Q: The target is a transcriptional regulator from Actinomycetes, with this sequence: MAADEPRPAPPGAGYAANRPYFVADTLDDLHGPTSGVVHLDARLDWSGEPVYDLDDPIELAYLYEVVLREGSRHEEFARWLDRPTLIRLWPTLFLPARVRALWERTFPVLAHEAPRTAAAG

The starting nanobody, numbered sequentially and not by an antibody scheme, is: QVQLVESGGGLVQAEGSLRLSCLVSGDPLSRAPLGWYRQAPGKQREFVARILSEKSPRYADSVRGRFTISKDNSKKTLYLQMGSLQPEDTAVYYCRLEFFDDYWGQGTQVTVSS

Predicted starting complex, target first:
Amino acid sequence: MAADEPRPAPPGAGYAANRPYFVADTLDDLHGPTSGVVHLDARLDWSGEPVYDLDDPIELAYLYEVVLREGSRHEEFARWLDRPTLIRLWPTLFLPARVRALWERTFPVLAHEAPRTAAAG
Amino acid sequence: QVQLVESGGGLVQAEGSLRLSCLVSGDPLSRAPLGWYRQAPGKQREFVARILSEKSPRYADSVRGRFTISKDNSKKTLYLQMGSLQPEDTAVYYCRLEFFDDYWGQGTQVTVSS
């Protein structure tokens, strides 16, 4: 499938429940960008406009949410996520419960933060 | 559950203006990215405008300077103000909310006559 072909929009609530999720091999390799404007890989980006300003906290958090949901291999997580930033943002990220559980089980440092409004719903 | 309902489409003459609205029901309007996309007959759906942050809207090059995206959190409504419309803007316009499930409205037709 070509990277620029549109994908059919998935059904609303069913897509997140029915797909596999993945986790990085280690947090030690996560040295992704922390500032400035970045262009996310088309394979990960649902928006059709893959530009994120990491100096805006809302855009930074959204990039993390997209990468954590859509990443399928260690190299993708290591490309985009920064370890200290991931730990700092983790309590506030809106993530599918399965993604949050997988990463917290694999990396207990993430589970140190109390859940916030991200798990409501 | 999240639902998106577009309105405001219709027939308009070239160089005219139109404002689309998208009413968002459900929890996450203030936190989730919202955007407009369009699909002309026989073409792929394409990005028009997106607002991740109220300070930094994004636009496709083809509409920059002519279209303005905004949102009103109190009314739970996303807007697209379209000016200087051309026949090439004819399409079904869709509202999209990018939560961790991807939500789309059913679309509203915009037809620009020459």

A: Every structure and outcome discussed here is a computed prediction, and none comes from a binding measurement.

Q: What does the first step, Arg58→Leu in the binder's CDR2, do?

A: Arg58 rests against target Glu49 and forms a salt bridge with target Glu59. The predicted effect is negative, so the starting design remains the parent. No reliable pose emerges for the variant, but leucine cannot offer a positive charge to this acidic patch, which may explain the loss.

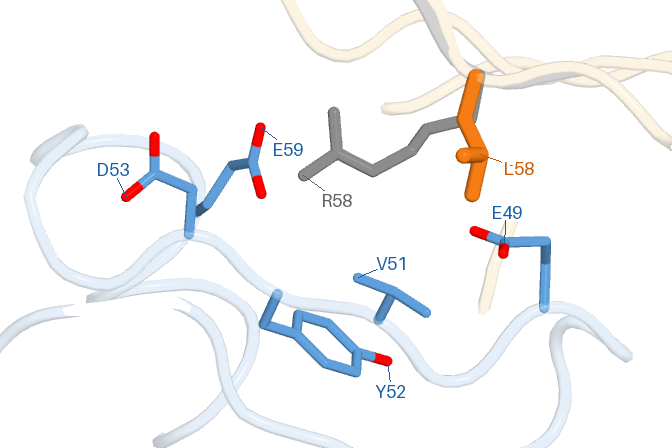
Arg58→Leu is overlaid on the parent's pose near target Glu49 and Glu59, with the old side chain gray, the new one orange and target residues blue. In every panel, a dashed line is a polar contact in that particular model; the text follows the consensus of the predictions, so the two can differ.

Q: What about Arg31→Tyr + Asp101→Gln?

A: Arg31, in CDR1, hydrogen-bonds to the backbone of target Thr92 and touches Phe94. Asp101, in CDR3, meets target Gly12 and bonds to the Ala16 backbone. This variant is expected to be a weaker binder. Its placement is uncertain, and the cost could come from disturbing either backbone bond.

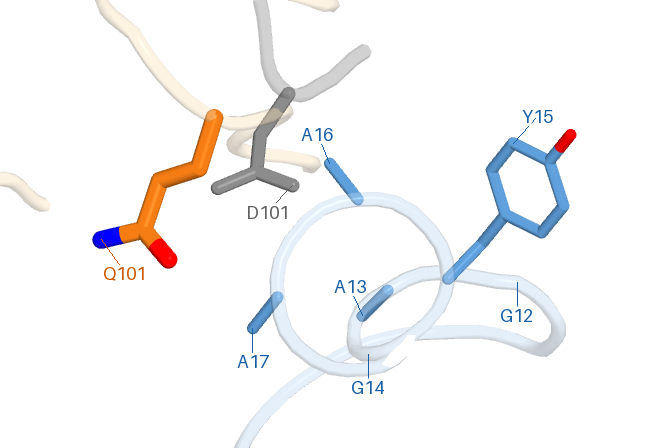
Asp101→Gln is shown beside the target stretch from Gly12 to Ala17.

Q: And Arg31→Lys + Phe100→Ser?

A: Arg31 contacts target Thr92 and Phe94, while Phe100 in CDR3 lies against target Phe94, Leu95 and Pro96. The modelled interaction gets weaker, with no dependable pose. Lysine keeps the charge, whereas serine removes a ring from a hydrophobic loop. That makes serine the likelier cause, though the two are not separated.

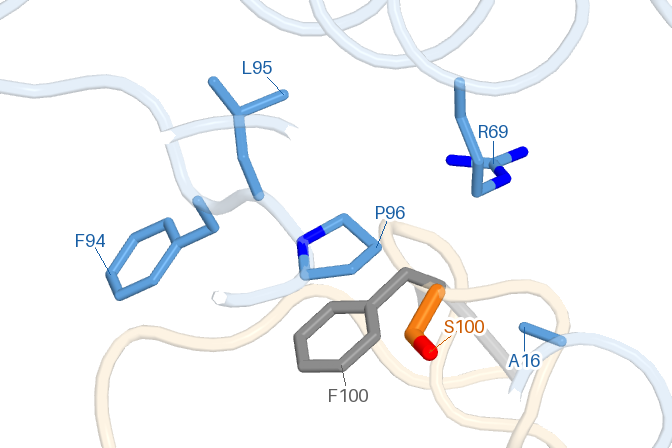
Phe100→Ser is shown with target Phe94, Leu95 and Pro96.

Q: How does Ser53→Gly + Arg58→Tyr fare?

A: Both CDR2 residues face target acids: Ser53 hydrogen-bonds to Asp56, and Arg58 contacts Glu49 and Glu59. Here the predicted effect is negative. The new contacts are uncertain, but losing a hydroxyl and a positive charge plausibly leaves those acids with fewer partners.

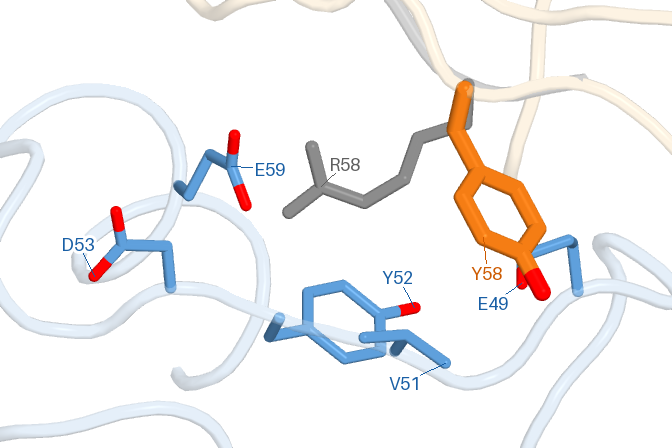
Arg58→Tyr is overlaid on the parent's pose near target Glu49, Val51 and Glu59.

Q: What happens with Arg50→Ser alone?

A: Arg50, in CDR2, touches and hydrogen-bonds to target Ser47, and also bonds to the Glu49 backbone. A weaker binder is expected. The variant cannot be placed with confidence; serine is probably too short to reach the target loop as arginine does.

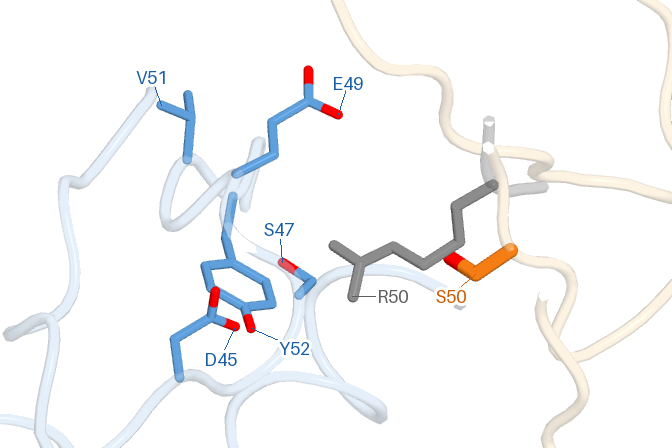
Arg50→Ser is shown with target Ser47, Glu49 and Val51.

Q: And Ser56→Val?

A: Ser56, also in CDR2, only grazes target Glu59. The modelled interaction gets weaker, and no clear pose results. So slight a contact does not explain this well, although valine may be a poor neighbour for a carboxylate.

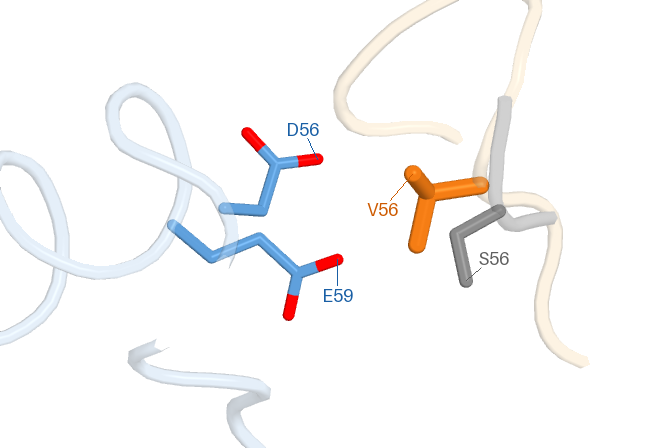
Ser56→Val is overlaid on the parent's pose beside target Asp56 and Glu59.

Q: Next is Pro33→Leu + Asp102→Thr. What changes?

A: Pro33, in CDR1, sits against target Tyr62, and Asp102, in CDR3, against target Trp46. The predicted effect is positive, and this variant becomes the parent. Leu33 keeps the Tyr62 contact, while Thr102 has no lasting partner. Binder Arg50 trades its contacts with target Ser47 for a bond to the Val51 backbone, and binder Leu52 leaves target Tyr52. Binder Glu98 gains a salt bridge to target Arg69 but also nears the like-charged Glu70. Leucine may fit the tyrosine better, or shedding an acid may suit this acidic target; neither substitution can take the credit alone.

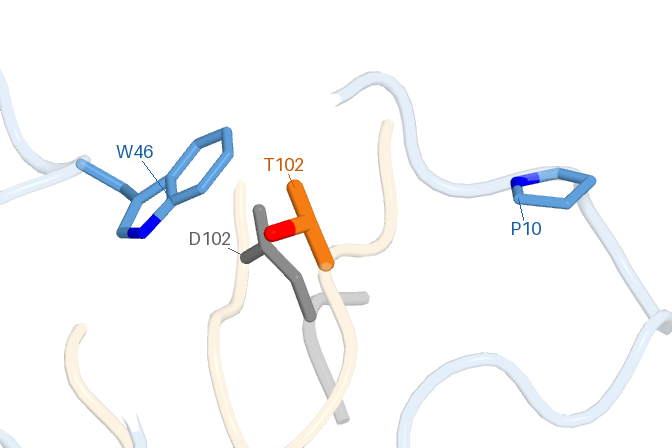
Asp102→Thr is shown with target Pro10 and Trp46.

Q: On that parent, what does Arg31→Tyr + Arg58→Asn do?

A: Arg31 now pairs with target Glu65 and touches Phe94. Arg58 lies along target Glu49 and Val51, bonds to the Val51 backbone and pairs with Glu59. The variant is expected to be a much weaker binder. It has no trustworthy pose, but removing both salt bridges at once is a plausible cause.

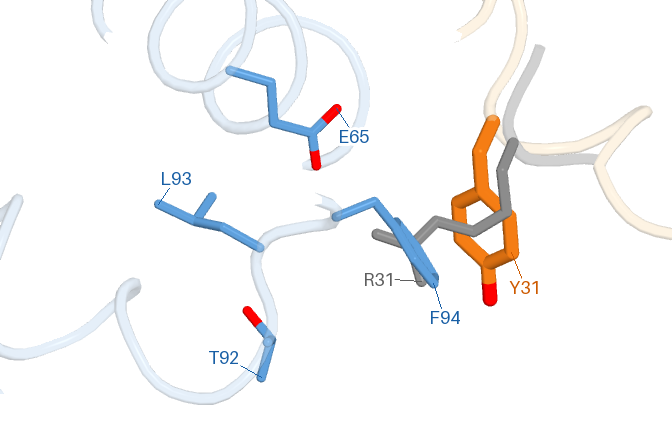
Arg31→Tyr is shown with target Glu65, Thr92 and Phe94.

Q: What about Leu52→Val + Phe100→Tyr?

A: Leu52, in CDR2, nestles against Ile58, Glu59 and Tyr62 on a target helix. Phe100 contacts target Arg69, Phe94, Leu95 and Pro96. The predicted effect is strongly negative, and the new contacts cannot be read reliably. Valine shortens one hydrophobic contact and tyrosine adds a hydroxyl to another, so either conservative change could spoil a close fit.

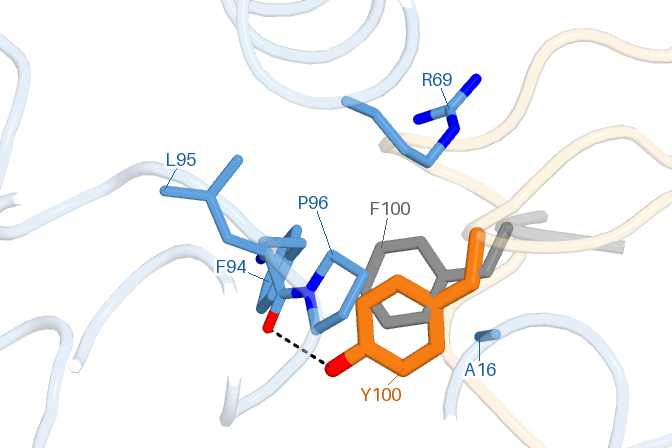
Phe100→Tyr is shown with target Arg69, Phe94, Leu95 and Pro96.

Q: And Ala32→Gly + Phe99→Asn?

A: Ala32, in CDR1, makes no consistent contact, and Phe99, in CDR3, leans on target Phe94. The modelled interaction gets stronger, so both substitutions pass into the parent. Gly32 brushes target Tyr62, and the Asn99 backbone hydrogen-bonds to target Arg69. Binder Glu98 now touches target Trp46 and is no longer close to Glu70. Since the new bond uses the backbone, the benefit may come from how the loops settle, with either substitution responsible.

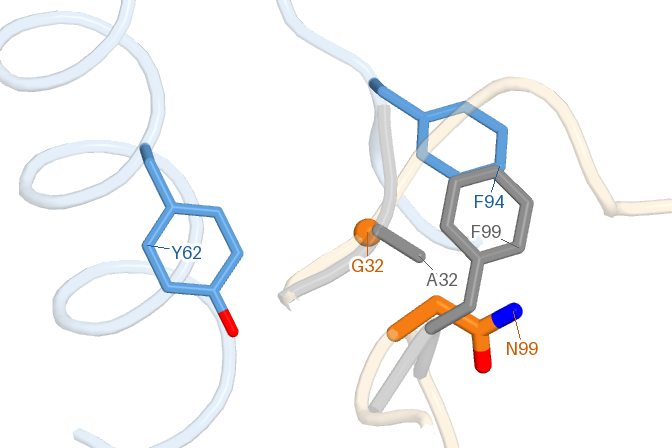
Phe99→Asn + Ala32→Gly is shown with target Tyr62 and Phe94.

Q: How does Arg50→Thr + Ser56→Ile compare?

A: In this parent, Arg50 hydrogen-bonds to the backbone of target Val51, and Ser56 to target Asp56. A far weaker binder is expected, with no settled pose. Threonine probably lacks the reach for the first bond, and the isoleucine side chain cannot make the second. This agrees with the earlier single substitutions at both positions.

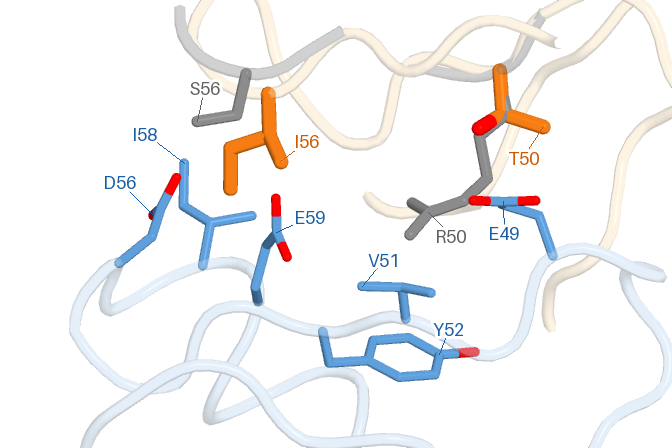
Arg50→Thr + Ser56→Ile is overlaid on the parent's pose near target Val51, Asp56 and Glu59.

Q: What does Glu98→Ile do?

A: Glu98, in CDR3, touches target Trp46 and forms a salt bridge with Arg69. The predicted effect is strongly positive, making this the new parent. Ile98 sits against target Trp46 and Ser47. Binder Arg50 regains its bond to target Ser47, and binder Asn99 now touches target Phe94. A compact hydrophobic side chain seems to suit the space beside the tryptophan, perhaps because the salt bridge does not repay the cost of partly burying a charge.

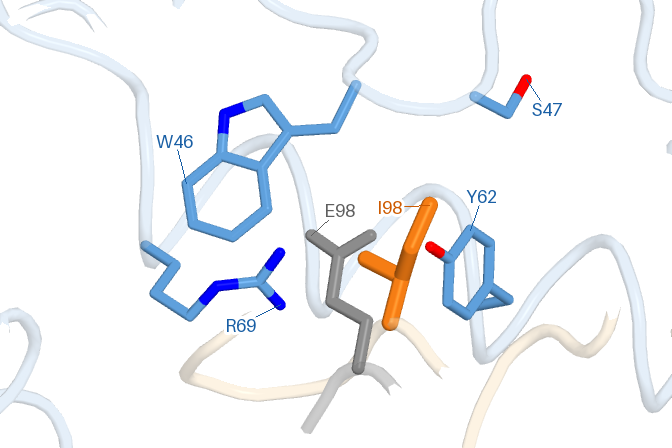
Glu98→Ile is shown with target Trp46, Ser47, Tyr62 and Arg69.

Q: And Leu52→Gly?

A: Leu52 fits against target Tyr52, Glu59 and Tyr62. Without it, the modelled interaction gets weaker. The pose shifts, and Gly52 only skims target Asp56, Ile58 and Glu59. New contacts appear, including a salt bridge from binder Arg50 to target Glu59, but binder Ile98 loses target Trp46 and binder Ser56 loses its bond to target Glu59. The leucine's bulk probably helps hold the whole interface in register.

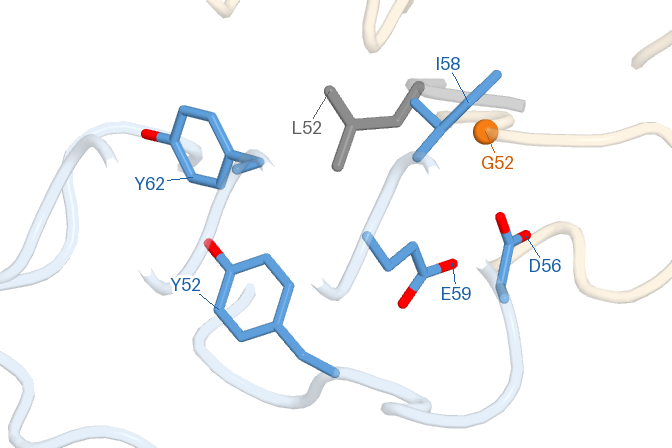
Leu52→Gly is shown with target Tyr52, Ile58, Glu59 and Tyr62.

Q: What comes of Arg31→Leu + Tyr59→Gly?

A: Arg31 rests on target Phe94, while binder Tyr59, in CDR2, has only a glancing contact with target Glu49. The predicted effect is negative. Leu31 still meets Phe94, and Gly59 has no stable partner. Binder Ser56 gains a bond to target Asp56, but binder Arg50 loses its bond to target Ser47, and binder Asn99 leaves target Phe94. The cost may be indirect, perhaps through glycine loosening CDR2, though either substitution could be responsible.

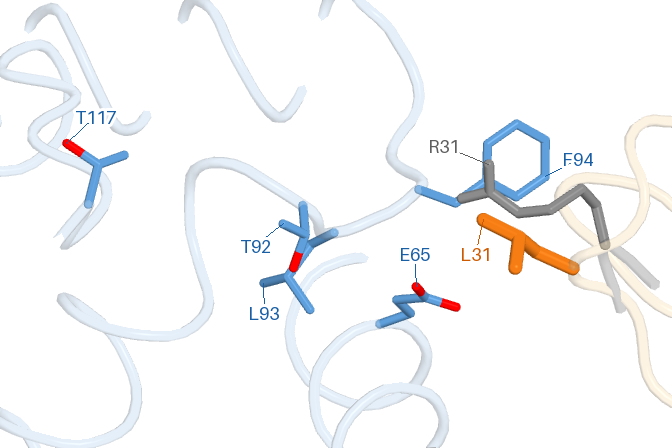
Arg31→Leu is shown with target Glu65, Thr92 and Phe94.

Q: How about Leu52→Val + Ile98→Tyr?

A: Leu52 contacts target Tyr52, Glu59 and Tyr62, and Ile98 contacts target Trp46 and Ser47. This pair is expected to give a weaker binder. Val52 keeps Glu59 and Tyr62 but misses Tyr52. Tyr98 touches target Trp46 and Tyr62 and hydrogen-bonds to Arg69 and Glu70. Meanwhile, binder Arg50, Ser56 and Arg58 lose bonds to target Ser47, Glu59 and Val51, respectively. The gains in CDR3 apparently do not offset a less well seated CDR2.

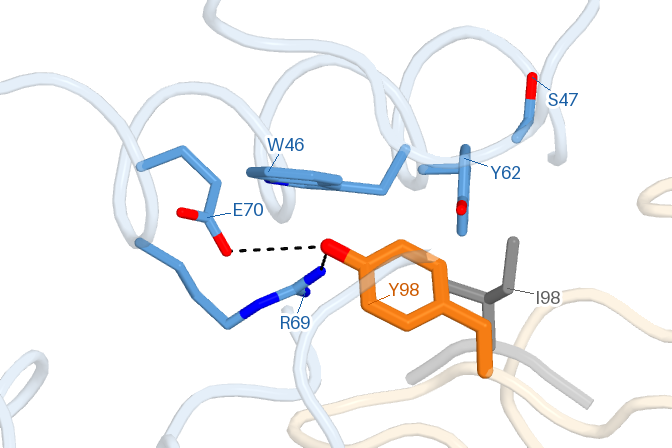
Ile98→Tyr is shown with target Trp46, Tyr62, Arg69 and Glu70.

Q: And Leu33→Phe + Arg50→Thr?

A: Leu33 lies against target Ser47 and Tyr62. Arg50 bonds to target Ser47 and the backbones of Glu49 and Val51, and touches Glu49 and Tyr52. The modelled interaction gets much weaker, leaving no convincing pose. Losing the arginine's network is a likely cause, as with the other short replacements there, and phenylalanine may add crowding.

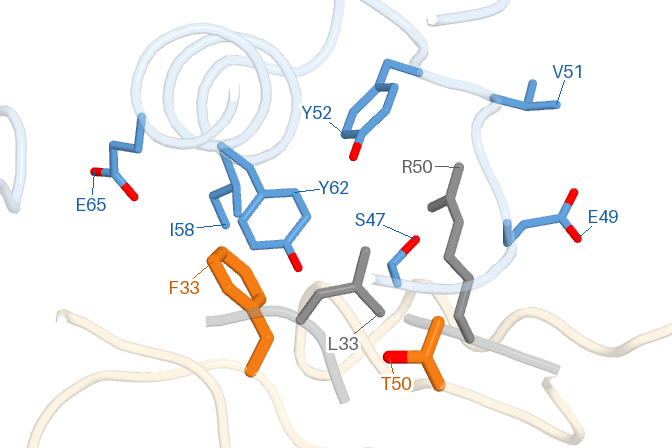
Leu33→Phe + Arg50→Thr is shown with target Ser47, Glu49, Val51 and Tyr62.

Q: What does Arg58→Ile do?

A: Arg58 runs along target Glu49 and Val51 and bonds to the Val51 backbone. The predicted effect is negative. Ile58 hardly reaches Glu49, and binder Arg50 and Ser56 lose their bonds to target Ser47 and Glu59. Arg58 has no salt bridge in this parent, so its length and hydrogen bonding probably matter as well as its charge.

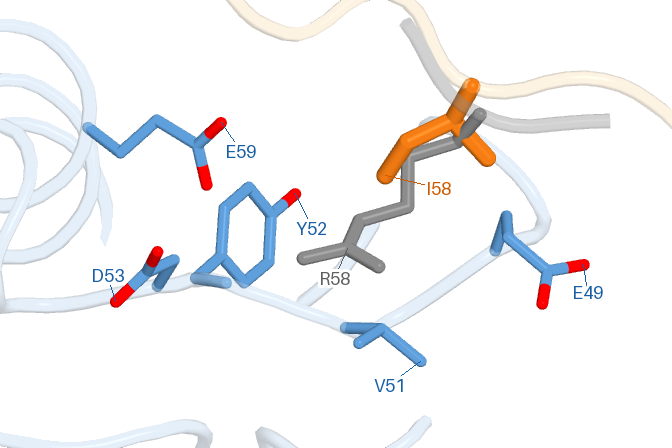
Arg58→Ile is shown with target Glu49, Val51 and Glu59.

Q: Which design comes out best overall?

A: It is the parent carrying Ala32→Gly + Pro33→Leu + Glu98→Ile + Phe99→Asn + Asp102→Thr. It is expected to be a much stronger binder than the starting design, and its interface is predicted with confidence.

Its sequence is: QVQLVESGGGLVQAEGSLRLSCLVSGDPLSRGLLGWYRQAPGKQREFVARILSEKSPRYADSVRGRFTISKDNSKKTLYLQMGSLQPEDTAVYYCRLINFDTYWGQGTQVTVSS

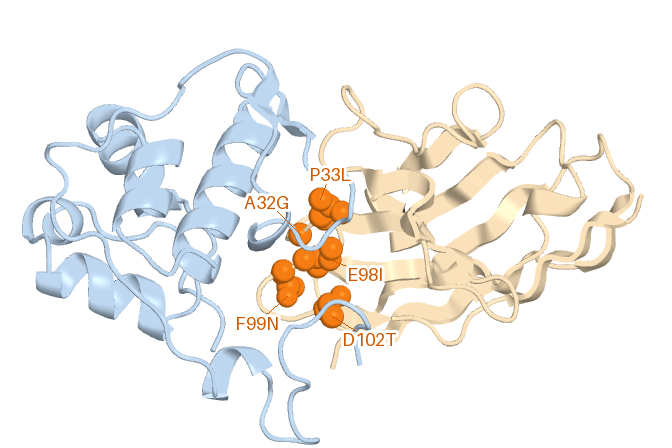
The final complex shows the target in pale blue and the binder in pale orange, with side chains that differ from the start as orange spheres.

Q: What does this target want from a binder?

A: The predictions favor long hydrogen-bond donors at binder positions 50 and 58, where arginines reach the target stretch from Ser47 to Val51. They also favor small polar residues at 53 and 56, facing target Asp56 and Glu59, and a full-length leucine at 52 against target Tyr52 and Tyr62.

Around target Trp46, Ser47 and Tyr62, they favor aliphatic side chains: most clearly binder Ile98, and less certainly Leu33, which arrives in a paired substitution. Binder Phe100 covers the target's hydrophobic loop from Phe94 to Pro96, with Arg31 and Asn99 also touching Phe94. Binder Tyr37, Arg96 and Asp101 add bonds to the target backbone, though no step isolates their value.

The predictions argue against replacing the arginines at 50 and 58, trimming Leu52, making position 56 hydrophobic or keeping an acid at 98. Substitutions at Arg31 and Phe100 also look unfavorable, although that evidence comes only from pairs.